Target, the arabinose 5-phosphate isomerase KdsD from Alphaproteobacteria: MTITAILRGKGHDIVAAAPDDPVRKAVALLAEHRIGAVPVVEGGDVLGVFSERDLVYCLRAGDTDVLDRPVRDVMTAPAVTVSPADPVMGALSLMTRRRIRHLPVLENGRMIGLVSIGDLVKYRIERVEADAAAMRDYIQQA

Starting design, a 77-residue minibinder: HLDPGEAFSRFQERMREAQAIFADLLLEVMGGSVSPREAARRLARLMETYRDPMQDPFFRELLEQLREYLEAQIAAE

Predicted complex (target, then binder):
């Protein structure tokens, strides 16, 4: 199963920041939409990903005047991305190896969605449950 | 009894709530609109309320890093 299946289940709304948006706006987006990361996008291109982790690192480094700076100055870049055709298990492996929790999904150089590790895990759990239910149904018909 | 899919969905909902509260708290701490003592109390409440065995360890690490920062600020007062 591929990333395409995950995107179909998530709907069409993409929350993103522009590279010149102030960090304050990017943090507000995370809180408002109850999400852990936002892609930073310009002209359809994914430049990076901004998360609460980036802000905590700034705070711990003593950089406390960051809220009014452009998000491109603090985001994680370049973004690690996947394509819609990539396998779900490959994406999980990539997230584990790179210690990342969100992957922008690119098709033909354009961002078409964002998947989280929770999205992938939920899909895997639901797939296992569906297979178990189908097996029980088959056995009961015999 | 909850099946695994329902249990995970409830965990995800709780994680989304916790992340939103954490983002708001970070904004206030970075912006200077909350004292270190008040921020530490809000963080302790967040950590206790969302103590979930399925909690993402990377999110838990971020909570702990903020707690350590706030404790150092309080000690310097």

The site centred on a hydrophobic patch formed by target V27, L30, A31, L55, V56, L59 and L67, with the acidic E52 alongside. Binder helix 1 lay across this patch, and its N-terminal end reached the target helix running from G118 to E129. Binder helix 4 faced a basic region containing target R53, R60, R99 and R101.

All structures and outcomes here reflect how a prediction model saw the interface, and none was measured in a lab. Each mutant was compared with the baseline, meaning the best design up to that point.

## Mutant 1: F59Y/L62Q

Binder F59 only grazed target E52, while L62 rested against target E52, R53 and V56. With both swaps, predicted affinity was about the same, and the starting design remained the baseline. Y59 made no lasting contact and Q62 kept only target R53. New packing of binder M30 on target V66 and binder F58 on target R53 may have offset the loss.

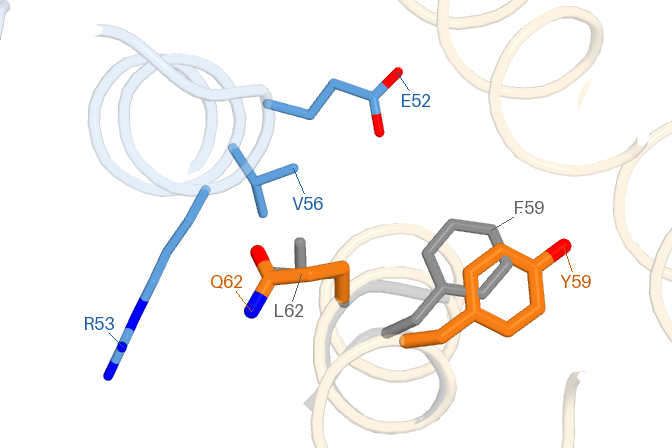
F59Y/L62Q near target E52, R53 and V56, with old side chains in gray, new ones in orange and target residues in blue. In every panel, a dashed line is a polar contact in that particular model; a bond that most other predictions lack is treated as absent in the text.

## Mutant 2: F58D

The ring of binder F58, in helix 4, lay against target R99 and R101. Predicted affinity rose with aspartate there, and this mutant became the baseline. D58 formed salt bridges with target R53 and R101, so a carboxylate probably complemented this cluster of arginines better than a neutral ring had.

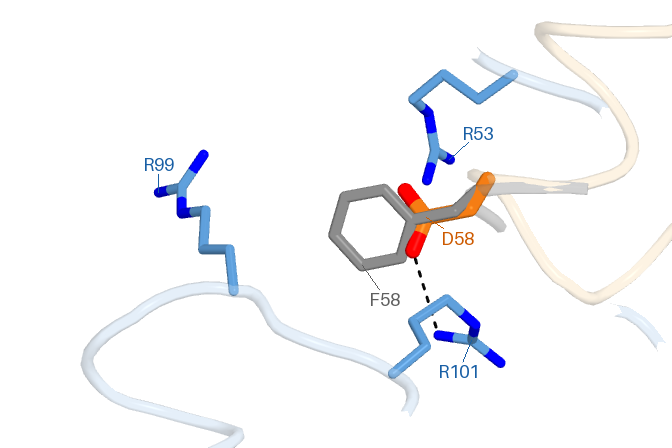
F58D among target R53, R99 and R101.

## Mutant 3: L66P

Binder L66 sat within helix 4 and had only marginal contact with target L59. The proline mutant ranked far lower and was dropped. It could not be placed reliably on the target. Proline lacks the backbone NH needed for helical hydrogen bonding, so it probably distorted helix 4.

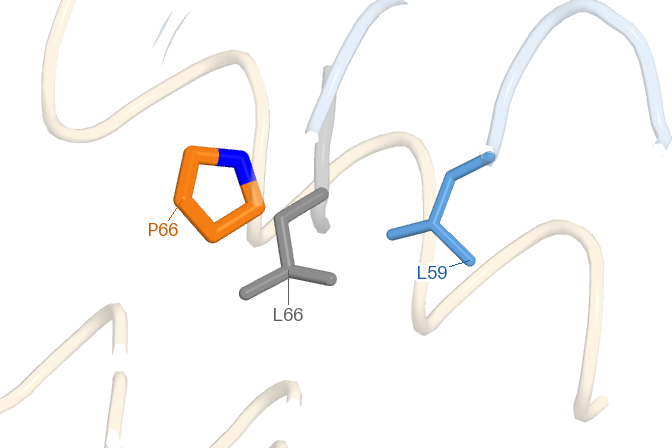
L66P overlaid on the baseline pose, beside target L59.

## Mutant 4: G5V/L26W

In helix 1, binder G5 made a backbone hydrogen bond to target E129, and L26 nestled against target E52, L55 and V56. The pair scored far below the baseline and gave no convincing binding mode. Tryptophan may have been too large for the leucine's space, although the valine could also have contributed.

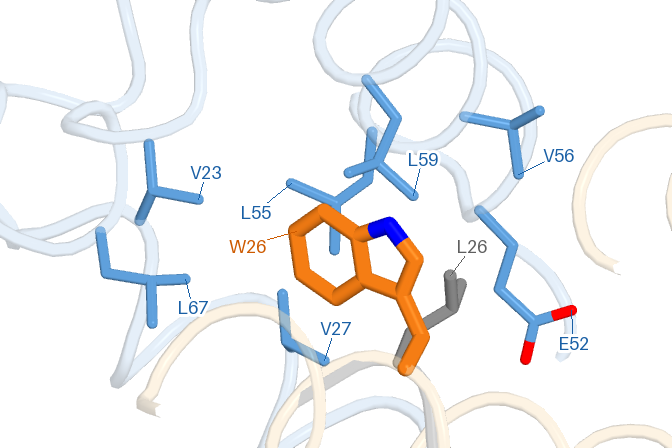
L26W overlaid on the baseline pose, near target E52, L55 and V56.

## Mutant 5: L26W/L27E

These adjacent binder leucines covered the central patch, L26 meeting target E52, L55 and V56, and L27 meeting target R24, V27 and L67. Predicted affinity fell sharply, and no dependable complex emerged. Both mutants containing L26W fared badly, which is consistent with crowding, but placing a charge against target V27 and L67 could have been costly too.

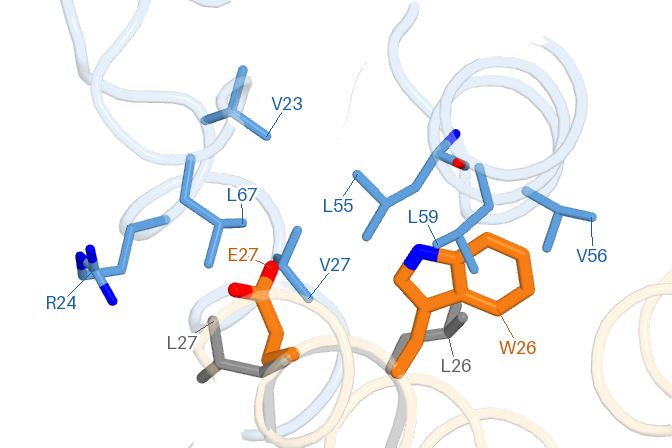
L26W/L27E overlaid on the baseline pose, near target R24, V27, L55, V56 and L67.

## Mutant 6: Q19E/A23V

Binder Q19 skimmed target I35, G36 and E52, and A23, one helical turn along, sat against target A31. Together the swaps were expected to reduce affinity greatly. The binder's placement became uncertain. Repulsion between the new glutamate and target E52 is one plausible cause, and a branched valine in a tight space is another.

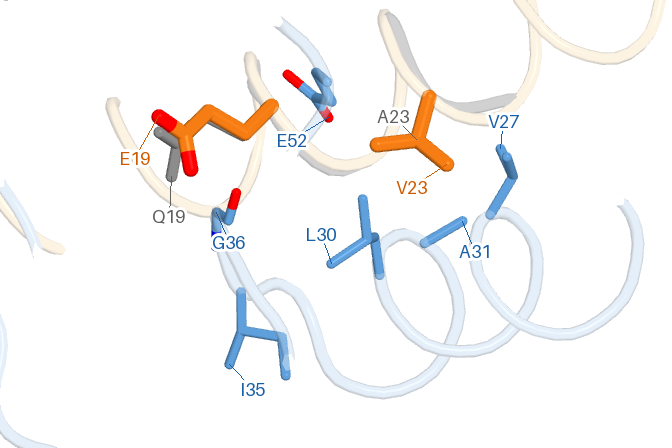
Q19E/A23V overlaid on the baseline pose, near target A31, I35, G36 and E52.

## Mutant 7: F8N/A23E

Binder F8 lay across target G118, V121, K122 and I125, while A23 touched target A31. This mutant ranked far below the baseline, with no well-defined pose. Asparagine probably could not replace the ring's nonpolar surface, and glutamate may have brought bulk and like charge too near target E52. The two effects could not be separated.

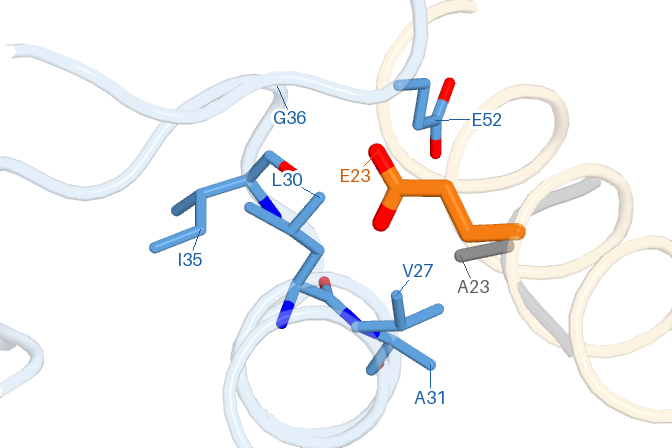
A23E overlaid on the baseline pose, near target L30, A31 and E52.

## Mutant 8: E13M/L62Q

Binder E13 had slight contact with target R34, and L62 packed against target E52, R53 and V56. Predicted affinity was lower, so neither swap was kept. M13 found no stable partner, and Q62 again held only target R53. Lost leucine packing may have mattered, but L62Q had been tolerated alongside F59Y on the earlier baseline, so removing an acid near target R34 may share the blame.

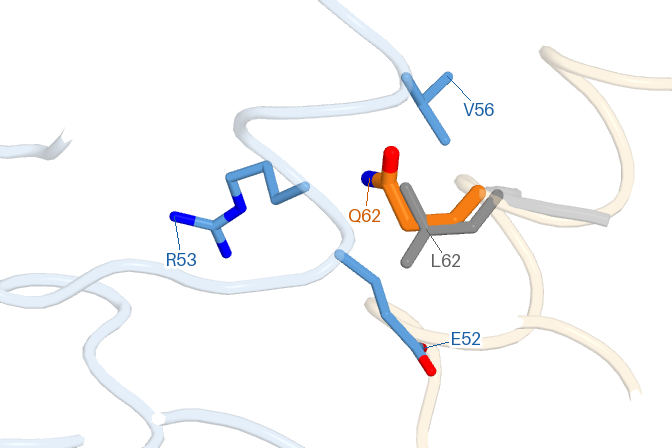
L62Q beside target E52, R53 and V56.

## Mutant 9: P4A/Q65D

Binder P4 leaned on target E129, and Q65 on target V56 and R60. The mutant ranked level with the baseline and was not carried forward. A4 made a backbone hydrogen bond to target E129, while D65 formed salt bridges with target R53 and R60 but left V56. The charge pairs may only have balanced the lost packing and aspartate's poor fit to a helix.

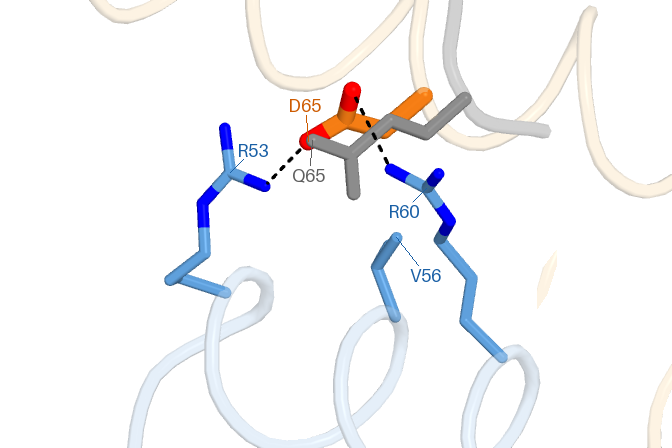
Q65D with target R53, V56 and R60.

## Mutant 10: S9W/A23Y

Two small binder residues became aromatic: S9, which brushed target K122, and A23, which faced target A31. Predicted affinity was far lower, and the modelled arrangement was unreliable. This was another severe loss involving a larger residue at position 23, suggesting limited room there, though S9W was not tested alone.

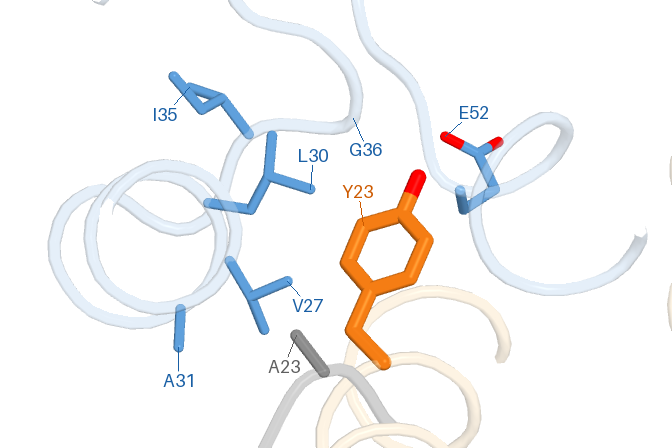
A23Y near target V27, L30, A31 and E52.

## Mutant 11: A20V

Binder A20 sat against target A31 and R34. Valine scored below the baseline and was set aside. It touched the same target residues, and binder A23 gained a backbone hydrogen bond to target E52, so the contacts did not explain the loss. Valine's weaker preference for helices is one possibility.

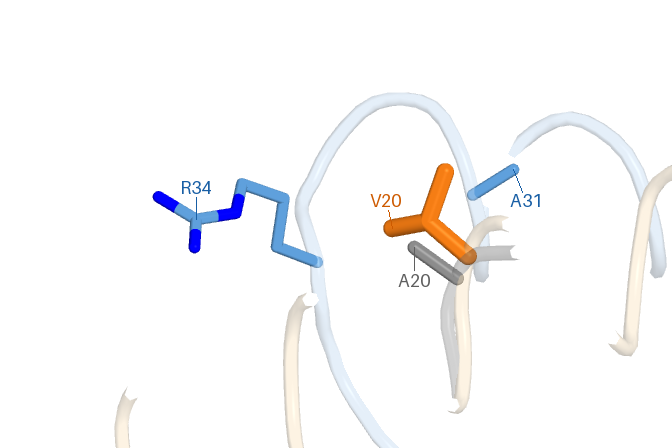
A20V against target A31 and R34.

## Mutant 12: A23Y

Here tyrosine was the only swap, replacing the binder methyl group that met target A31. Predicted affinity fell steeply. Y23 reached target V27, L30, A31 and E52 and hydrogen-bonded to E52, while binder A20 lost its contact with target R34. Despite its extra contacts, the ring probably kept helix 1 from seating closely, in line with the other mutants that enlarged this position.

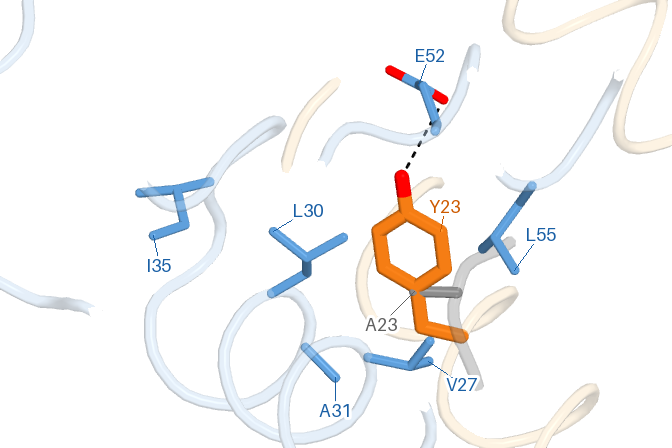
A23Y among target V27, L30, A31 and E52.

## Mutant 13: F8W/F22D

Binder F8 covered target G118, V121, K122 and I125, and F22 rested on target E52 and V56. The double mutant ranked much lower and had no trustworthy pose. Aspartate probably gave up hydrophobic packing while setting a negative charge beside target E52. Whether tryptophan fitted at position 8 remained unresolved.

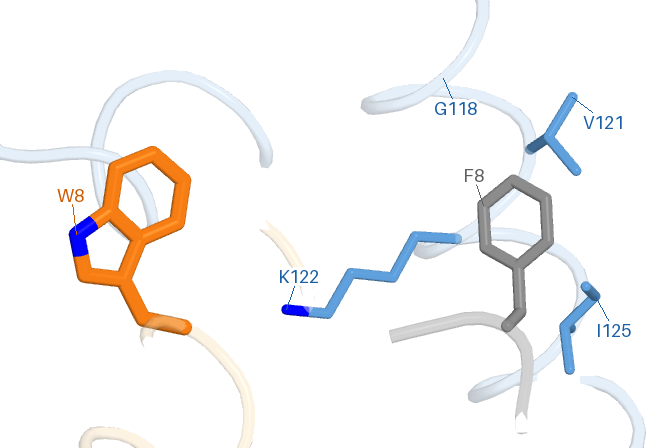
F8W overlaid on the baseline pose, near target G118, V121, K122 and I125.

## Mutant 14: D24R

Binder D24 lay at the interface edge, scarcely reaching target A31. Reversing its charge was expected to enhance affinity, and D24R joined F58D in the baseline. The arginine also only grazed target A31, though binder D56 gained packing on target R101. Local contacts did not account for the gain, which might reflect helix stability or longer-range electrostatics.

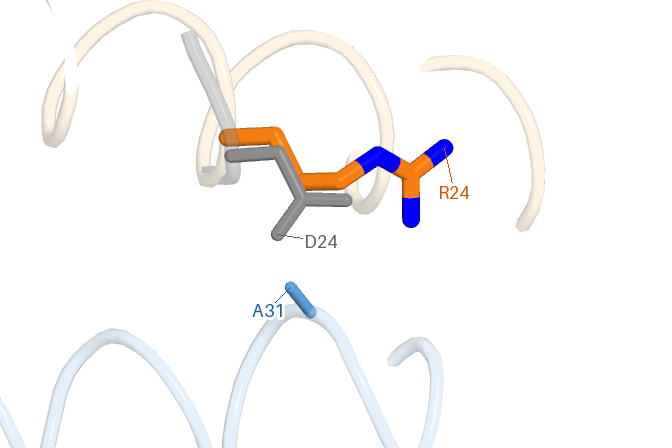
D24R beside target A31.

## Mutant 15: G5S/A72R

Binder G5 hydrogen-bonded through its backbone to target E129, whereas A72 had no consistent target contact. Predicted affinity hardly moved, and the baseline stood. S5 kept the backbone bond and added a side-chain bond to target E129, but R72 came close to the like charge of target R60. The effects may have cancelled, or both may have been small.

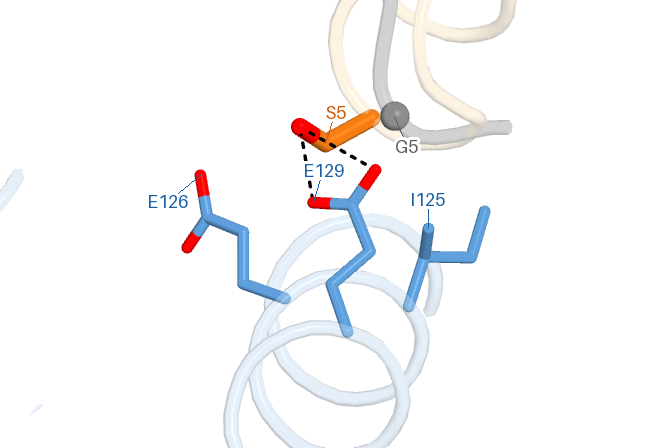
G5S near target I125, E126 and E129.

## Mutant 16: M30F

Binder M30, near the end of helix 1, contacted target L55, L59, V66 and L67. Phenylalanine scored on a par with the baseline and was not adopted. It retained those contacts and added target C58 and T64, which suggests that covering more surface here offered little benefit.

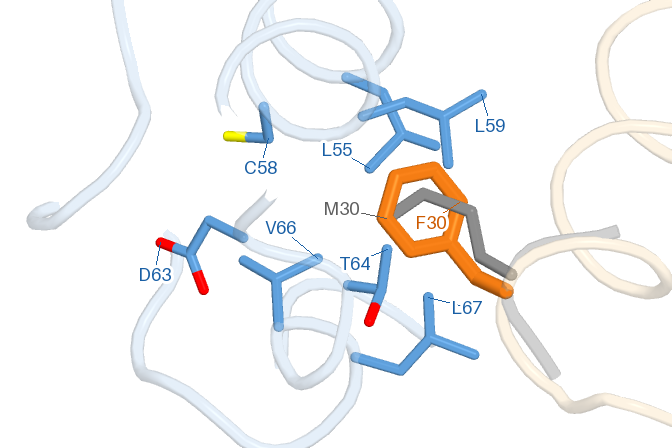
M30F among target L55, C58, L59, T64, V66 and L67.

## Mutant 17: Q19H/M30A

Binder Q19 loosely approached target R34, I35, G36 and E52, while M30 lay on target L55, L59, V66 and L67. The mutant ranked higher, and both swaps entered the baseline. H19 packed against target I35, G36 and E52 and hydrogen-bonded to E52. A30 kept only target L67, and binder A20 and V29 lost target A31 and L59, respectively. Histidine's closer fit may have outweighed these losses, or alanine may have helped the helix settle, but neither swap was isolated.

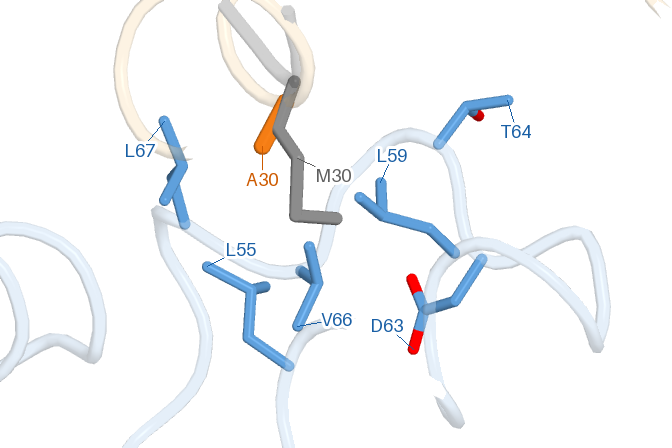
M30A near target L55, L59, V66 and L67.

## Mutant 18: E61P

Binder E61 formed a salt bridge with target R99. Proline left predicted affinity essentially unchanged and was not retained. P61 had no persistent target contact, so the bridge appeared dispensable. Position 61 lies nearer the start of helix 4 than position 66, which may explain why proline was easier to accommodate.

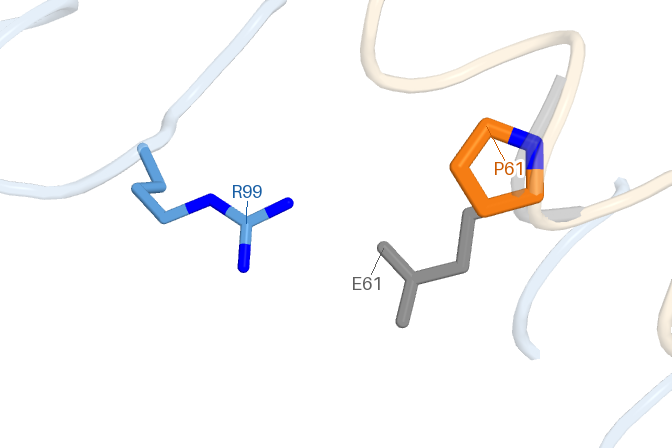
E61P near target R99.

## Mutant 19: Y69F

Binder Y69 rested against target L59 and R60. Without its hydroxyl, the design ranked about the same, and the baseline kept tyrosine. F69 met the same target residues, implying that the ring supplied the useful contact.

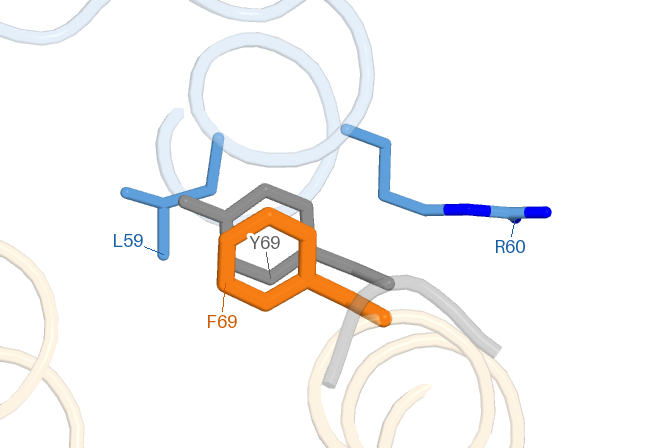
Y69F against target L59 and R60.

## The resulting design

The best design carried Q19H/D24R/M30A/F58D. It ranked far higher than the start, and its interface was predicted with confidence.

Final sequence: HLDPGEAFSRFQERMREAHAIFARLLLEVAGGSVSPREAARRLARLMETYRDPMQDPDFRELLEQLREYLEAQIAAE

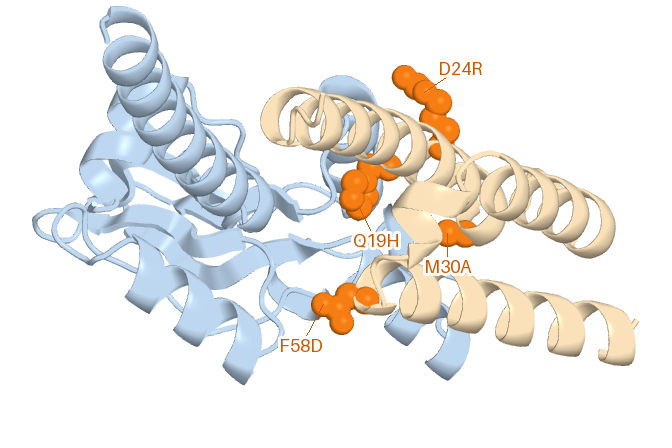
The final complex, with the target in pale blue, the binder in pale orange and the Q19H/D24R/M30A/F58D side chains as orange spheres.

## What the target wants from a binder

The predictions favored a closely seated helix 1, with hydrophobic binder F22, L26 and L27 on the central patch and F8 against target V121 and I125. Mutants that put polar or bulkier residues at these positions ranked far lower, although each carried two swaps. Single swaps supported alanine at binder positions 20 and, most strongly, 23. Histidine at 19, facing target E52, was favored in combination with alanine at 30, where a large side chain was not required. At the edge, position 24 did better with arginine than aspartate.

On helix 4, the predictions favored an acid at binder position 58, which paired with target R99 and R101 in the final model. Leucine was the safer choice at 62, and either aromatic ring tried served at 69. The changes to avoid were added bulk at 20 or 23, proline at 66 and, less certainly, acids facing target E52 or the hydrophobic patch.